# Designing a minibinder for a cupin domain

A histidine sits in a loop on one side of this binding site, and on the other a largely hydrophobic strand offers backbone groups for pairing. The target is a cupin domain-containing protein from Telmatobacter bradus, and the binder was a 74-residue miniprotein.

Target sequence: MDYTFLANLQQEFTLPEKGILSHILHKDDNVNVTLIGFAAGEELSAHSAPTPAILYFLEGAAEVQLGNDKVSALAGSFIHMPAMLPHGISAKSPVRMLLVQIKTGGH

Starting binder sequence: EEEEFSKRLKEAFGEEIINVSLEKVIKLSENITVYFFKDSNGQRRALVEKGNDFYLFKEDPDFWGDIFKAILKR

Computed backbone of the complex, before any changes:
């Protein structure tokens, strides 16, 4: 029986000066958990995914496209996205964000 | 090769980068691989896989410098 414990996600990496960094925190058959850092101005274009996901922002400011809507995300912002919802992320500052990908194939 | 790239990209960023075209794979060591590809807008990019870390860059004048910094970073 294995678990993952990380005392402080802010200490897992230094935010990149350029580009986007993804750091895998945990991976199993049910869930992928990654910590993503964006340099200011970086973006991931709008798209959809067959599995639900959760975004949680630890640091910075981002504009997030959710279907036909946009929201401003800051530290503490939480987003749950159902499967197939188009979404995109545009970092307005350096951003640290947790991504949880839910693998629904189990149930 | 393309199936593995798609898996690694999905693992690193979810399915937030779709309709990409893999152009070249360079395996530098057991745990360091560089994938060159074009995104859906035709913009050339690189994904540097280094253990559990994935660095994503788009092609600009500093492209190779950025890739090498990611490879060498601890």
């Amino acid at each position: 029986m294995d678990y993952t414990f990380l005392a402080n996600l802010q200490q897992e990496f230094t935010l990149p000066e350029k580009g986007i960094l993804s750091h895998i925190l945990h991976k199993d058959d049910n869930v992928n958990v990654t910590l993503i850092g964006f340099a200011a101005g970086e973006e991931l274009s709008a798209h959809s995914a067959p599995t639900p996901a959760i975004l949680y922002f630890l640091e910075g400011a981002a504009e997030v496209q959710l279907g036909n809507d946009k929201v401003s995300a800051l530290a503490g912002s939480f987003i749950h996205m159902p499967a197939m919802l188009p979404h995109g992320i545009s970092a307005k500052s350096p951003v640290r964000m947790l991504l949880v990908q839910i693998k629904t194939g189990g149930h | 090769e393309e199936e593995e790239f798609s898996k690694r990209l999905k693992e690193a960023f979810g399915e937030e980068i779709i309709n990409v075209s893999l152009e070249k794979v360079i395996k530098l060591s057991e745990n360091i691989t560089v994938y060159f590809f074009k995104d859906s807008n035709g913009q050339r990019r690189a994904l540097v896989e280094k253990g559990n870390d994935f660095y994503l860059f788009k092609e600009d004048p500093d492209f190779w410098g950025d890739i090498f910094k990611a490879i060498l970073k601890r």

However plausible they look, all the structures and binding effects described here were computed, not measured.

At the start, the binder's fourth strand and the loop before it paired with target Ile20, Ser22 and Ile24. From the binder's first helix, Phe13 lay against target Ile20, Ser22 and Ile36, and Glu11 formed a salt bridge with target Lys27. The following loop approached target His47, while binder Asp60, Asp62 and Asp66 gathered around target Lys18.

Every substitution was in the binder. Each variant was built from and compared with the working design, the best so far, and was set aside unless it improved on it.

## E11H+F13I+G14H

E11H+F13I+G14H made the binder much less likely to bind, by the model. Binder His11 touched target Ile24 and Lys27 but lacked the glutamate's salt bridge. Binder Ile13 met target Leu44 instead of Ile20, Ser22 and Ile36. In the loop, binder His14 settled against target Leu99 and Gln101, apparently too little compensation.

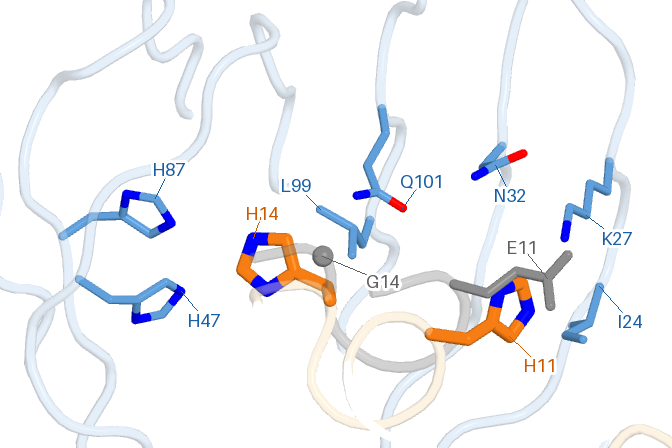
G14H and E11H near target Ile24, Lys27, Leu99 and Gln101, with old side chains gray, new ones orange and target residues blue. The close-ups each come from a single predicted structure, whose polar contacts are dashed; the description keeps to bonds found in a majority of the models.

## E15Q+E49D+N52D

The model rated E15Q+E49D+N52D more likely to bind, and it became the working design. Loop position 15, now neutral, moved from target Ala49 to His47. Binder Asp52 kept the backbone pairing with target Ile24 and added a backbone hydrogen bond to target His23, while binder Asp49 made no lasting contact. Either interface change might explain the gain.

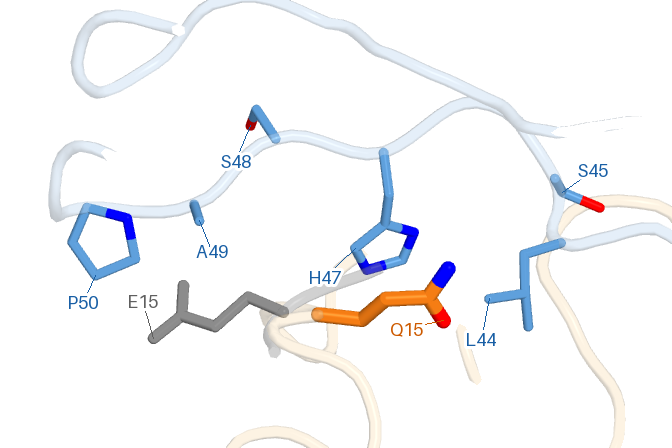
E15Q beside target His47 and Ala49.

## G14Y+E16Y+F57T

With G14Y+E16Y+F57T, binding became less likely in the model. Binder Tyr14 hydrogen-bonded to target Thr34, and binder Tyr16 to target His87. However, the binder shifted position, and its Thr57 lost the contact the phenylalanine had made with target Lys18 and Gly19. Accommodating the loop's new rings may have disturbed the wider fit.

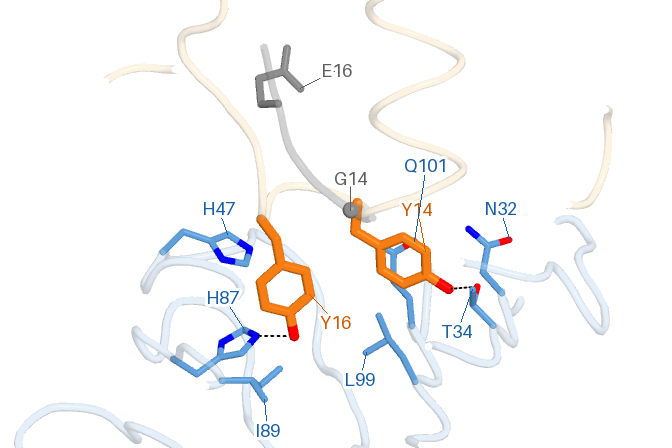
E16Y and G14Y near target Thr34, His87, Ile89 and Leu99, with the old binder laid onto the new pose.

## A12Y+E16Q+D52Y

A12Y+E16Q+D52Y was far less likely to bind, by the model. Binder Tyr12 reached target Ile24 and Lys27, and binder Gln16 moved from target Pro50 to Ser48. Binder Tyr52 also leaned on target Ile24, giving up the bond to His23. Meanwhile binder Phe13 lost target Ile36 and Leu44, so the added bulk may have unsettled the helix.

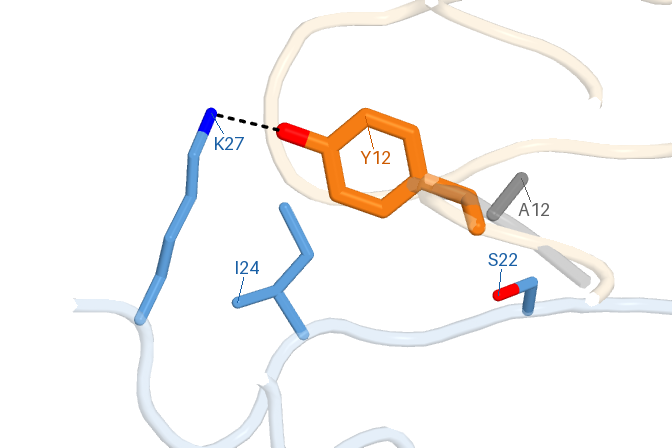
A12Y beside target Ser22, Ile24 and Lys27.

## G14E+E16D+D66F

G14E+E16D+D66F left the modelled likelihood of binding about the same. Binder Glu14 hydrogen-bonded to target His47 and His87, suitable partners for a carboxylate, while binder Asp16 only grazed target Ser48. Binder Phe66 still touched target Lys18, but salt bridges from binder positions 62 and 66 disappeared. Gains and losses may have cancelled.

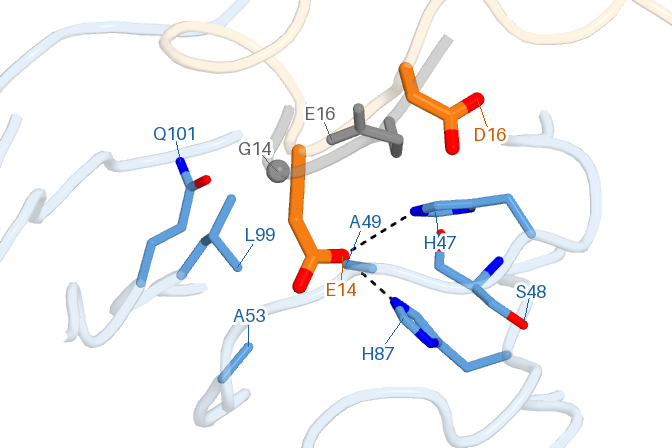
G14E and E16D near target His47, Ser48 and His87.

## L9Y+K10H+E16V

L9Y+K10H+E16V was more likely to bind, by the model, and took over as the working design. In the first helix, Tyr9 brushed target Leu44, and His10 rested on target Pro50, replacing the lysine's backbone bond to target Gln101. Binder Val16 paired backbone to backbone with target Ser48, and binder Gln15 gained a hydrogen bond to the backbone of target His87. The loop seemed better seated, though no single substitution could be credited.

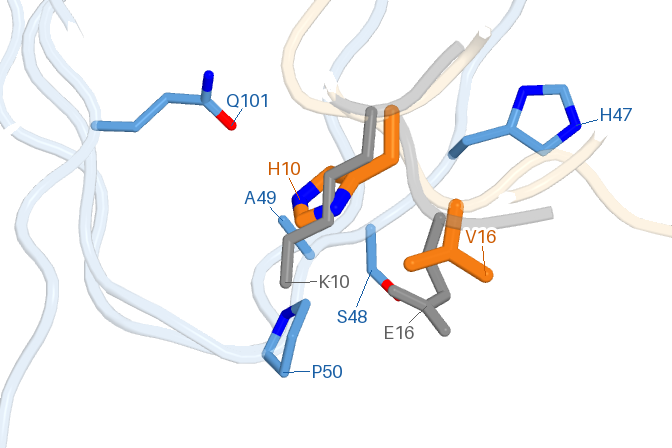
E16V and K10H near target Ser48, Pro50 and Gln101.

## Y9K+F13A+V16I

The modelled chance of binding fell sharply with Y9K+F13A+V16I. Binder Ala13 was too short to cover target Ile20, Ser22 and Leu44 as the phenylalanine had, a plausible cause. Binder Lys9 found no steady partner, and binder Ile16 traded the pairing with target Ser48 for contacts with Leu44 and His47.

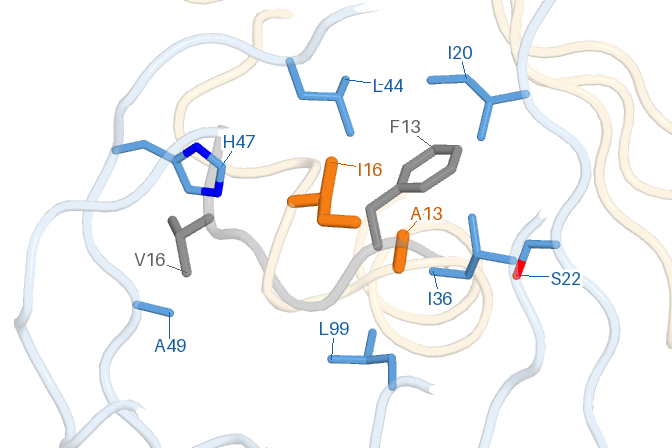
F13A and V16I near target Ile20, Ser22, Leu44 and His47.

## E11Q+G14I+D66Y

For E11Q+G14I+D66Y, the model judged binding much less likely. Binder Gln11 and Tyr66, both uncharged, lost the salt bridges to target Lys27 and Lys18, respectively. Binder Ile14 pressed against target Leu99 and Gln101, and neighboring binder Gln15 lost side-chain contact with target His87. Lost charge pairing and a crowded loop may both have contributed.

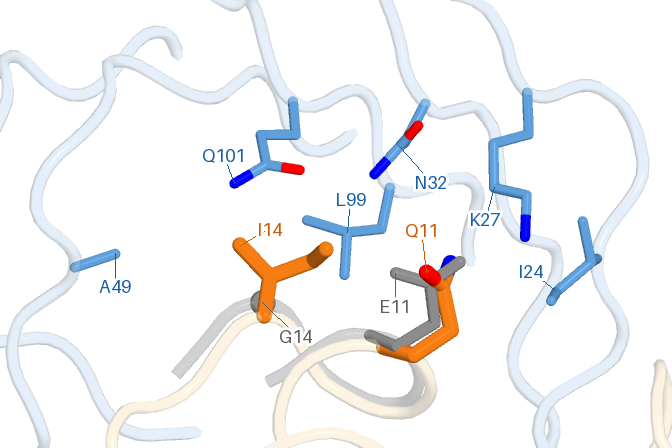
E11Q and G14I near target Ile24, Lys27, Leu99 and Gln101.

## F54H+Y55N+D60E

F54H+Y55N+D60E proved far less likely to bind in the model. On the fourth strand, His54 kept its backbone bond to target Ser22 but no longer covered Ser22 and Ile24, and Asn55 scarcely reached target Leu21. Binder Glu60 lost the salt bridge to target Lys18. Backbone pairing seemed insufficient without large nonpolar side chains over it.

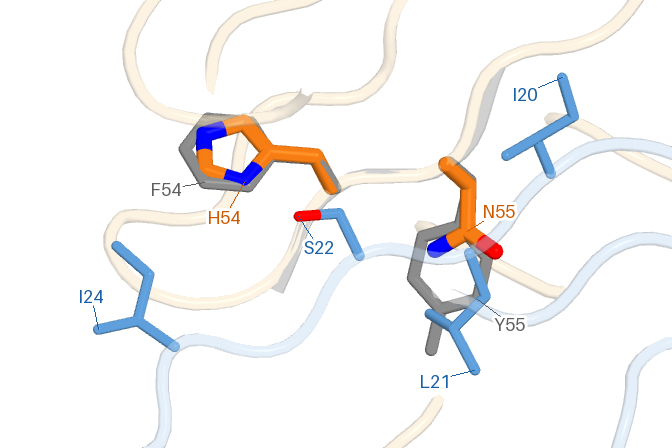
F54H and Y55N along target Ile20, Leu21, Ser22 and Ile24.

## F13H+G51L+F54L

By the model, F13H+G51L+F54L was less likely to bind. Binder His13, a smaller and more polar ring, held target Leu44 but released Ile20 and Ser22. Binder Leu54 kept its backbone bond and its contact with target Ile24, but no longer lay over Ser22. Like the glycine before it, binder Leu51 only skimmed target Ile24.

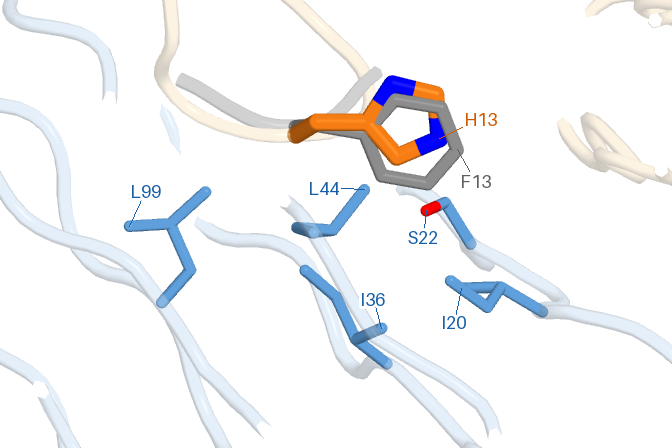
F13H near target Ile20, Ser22 and Leu44.

## A12S+F54L+D60E

A12S+F54L+D60E lowered the modelled likelihood of binding. Binder Ser12 preserved the alanine's backbone bond to target Ser22, whereas binder Leu54 again left that serine less covered. Binder Glu60 gave up target Lys18 and sat near target Glu42, a like charge. Lengthening an acid by one carbon had apparently misplaced its charge.

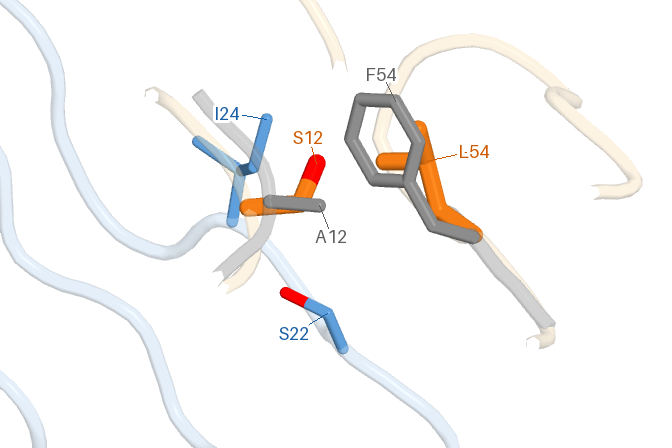
F54L and A12S beside target Ser22 and Ile24.

## F13L+D53G+Y55L

Binding was much less likely for F13L+D53G+Y55L, according to the model. Binder Leu13 reached target Leu44 but not Ile20 or Ser22, suggesting that hydrophobicity could not replace the ring's shape. Binder Gly53 lost the aspartate's hydrogen bond to target His23 and may have loosened the strand. Binder Leu55 still met target Leu21.

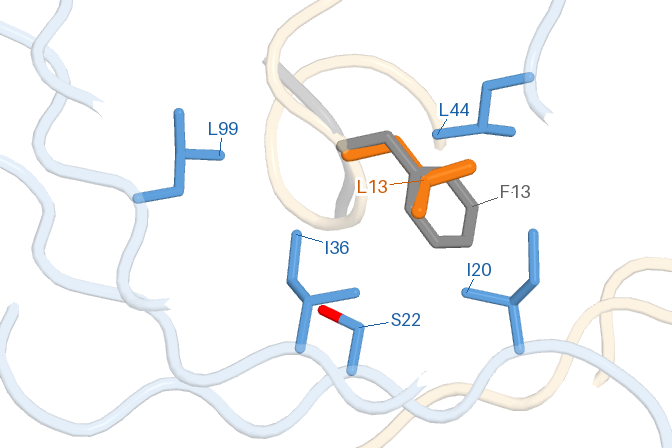
F13L near target Ile20, Ser22 and Leu44.

## H10Y+I18V+D66N

The model found H10Y+I18V+D66N about as likely to bind as the working design. Binder Tyr10 stayed on target Pro50 and added hydrogen bonds to Thr51 and Gln101. Binder Val18 kept the backbone bond to target His47. Binder Asn66 touched target Lys18 without a salt bridge, perhaps tolerable because binder Asp60 and Asp62 remained.

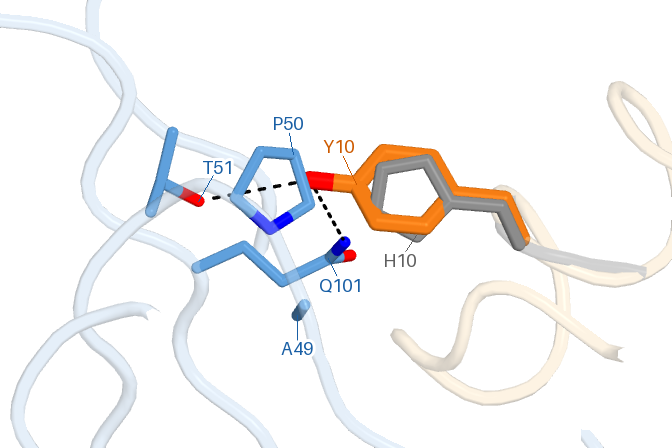
H10Y near target Pro50, Thr51 and Gln101.

## Q15H+L56W+D66E

Q15H+L56W+D66E came out far less likely to bind, by the model. Binder His15 hydrogen-bonded to target His87, but lost the glutamine's bonds to the target backbone at Ser45 and His87. On the strand, binder Trp56 kept target Ile20 and extended to Leu44, possibly crowding binder Phe13, which touched both. Binder Glu66 met target Lys18 without a salt bridge.

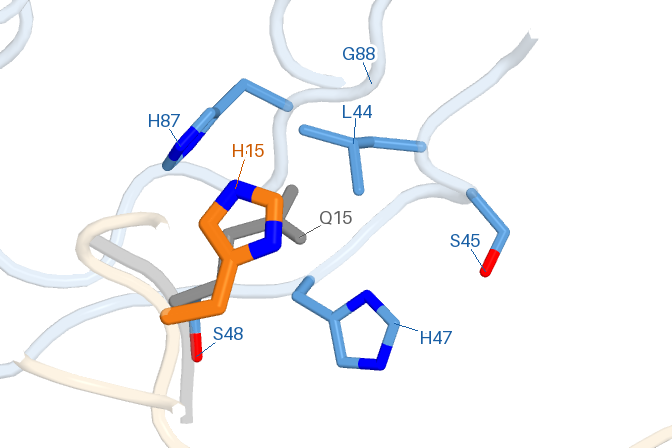
Q15H among target Leu44, Ser45, His47 and His87.

## G14E+L56W+F57Y

G14E+L56W+F57Y cut the modelled chance of binding steeply. Binder Glu14 again bonded to target His47 and His87, binder Trp56 again reached target Leu44, and binder Tyr57 preserved contact with target Lys18 and Gly19. Binder Gln15 lost its bond to target Ser45. Since G14E had appeared in a neutral variant, albeit on an earlier background, the tryptophan was the stronger suspect.

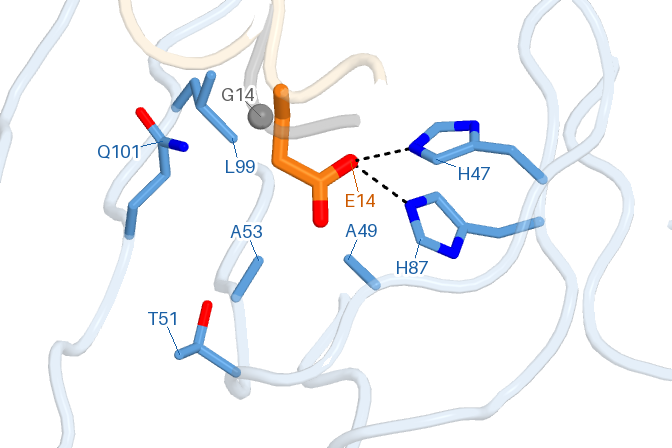
G14E near target His47, His87, Leu99 and Gln101.

## V16F+F54W+Y55L

The model made V16F+F54W+Y55L much less likely to bind. Binder Phe16, Trp54 and Leu55 all retained their predecessors' contacts, with target Ser48, with Ser22 and Ile24, and with Leu21, respectively. Elsewhere, binder Glu11 lost target Ile24 and binder Ile18 lost its bond to target His47. These small changes did not explain so large a drop.

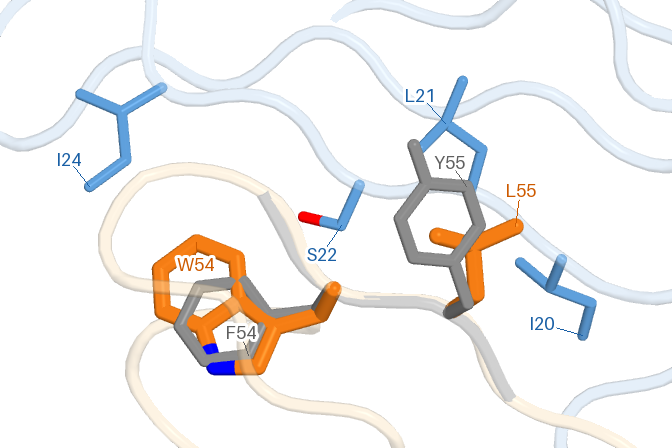
F54W and Y55L along target Leu21, Ser22 and Ile24.

## E4L+D52V+D66N

E4L+D52V+D66N made little difference to the modelled likelihood of binding. Helix position 4 stayed clear of the target, and binder Val52 kept the pairing with target Ile24, which relied on backbone atoms. Binder Asn66 again gave up a salt bridge to target Lys18 at no evident cost.

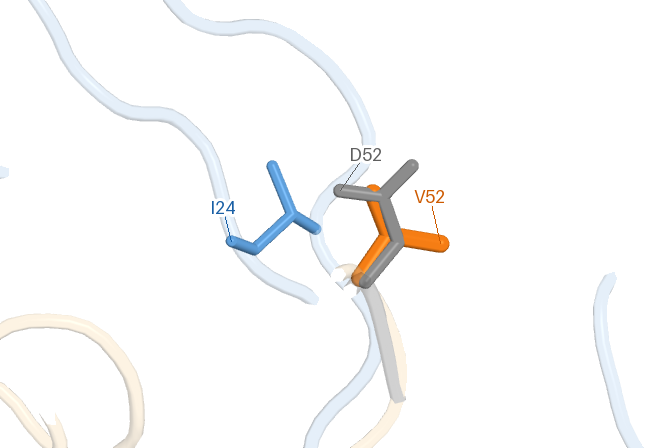
D52V beside target Ile24.

## The resulting design

The best design combined E15Q+E49D+N52D with L9Y+K10H+E16V. By the model, it was far more likely to bind than the starting design, and its interface was predicted with confidence.

Final binder sequence: EEEEFSKRYHEAFGQVIINVSLEKVIKLSENITVYFFKDSNGQRRALVDKGDDFYLFKEDPDFWGDIFKAILKR

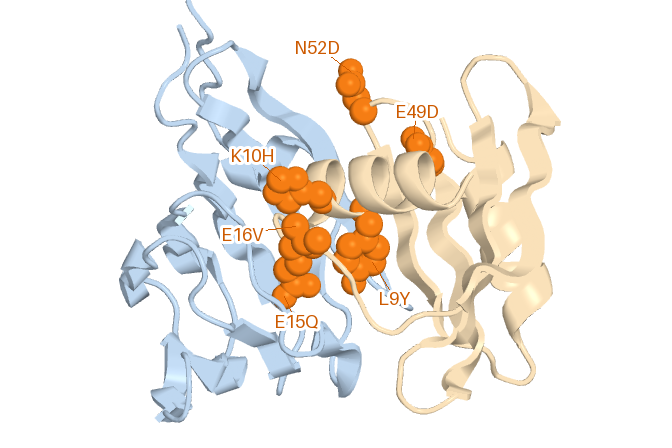
The final complex, with the target pale blue, the binder pale orange and side chains that differ from the start as orange spheres.

## What this target wants from a binder

Because substitutions came in groups, these preferences are inferences. The predictions favored a binder strand paired with target Ile20, Ser22 and Ile24 and dressed with fitting side chains: binder Phe54 over target Ser22 and Ile24, Tyr55 on Leu21, Leu56 on Ile20, and Asp53 bonded to His23. They also favored binder Phe13 spanning target Ile20, Ser22 and Leu44. Every variant that replaced it lost the Ile20 and Ser22 contacts and fared worse.

Around target His47, the predictions favored a compact binder loop, with Gly14, a Gln15 able to bond to the target backbone, and Val16 paired with target Ser48. A ring at binder position 10, histidine or tyrosine, suited target Pro50. Binder Glu11 supplied a charge partner for target Lys27, as Asp60 and Asp62 did for Lys18, while the charge at binder position 66 appeared dispensable.

The predictions argued against tryptophan at binder positions 54 or 56, smaller side chains at 54 or 55, rings or isoleucine at 14, a neutral residue at 11, and glutamate at 60.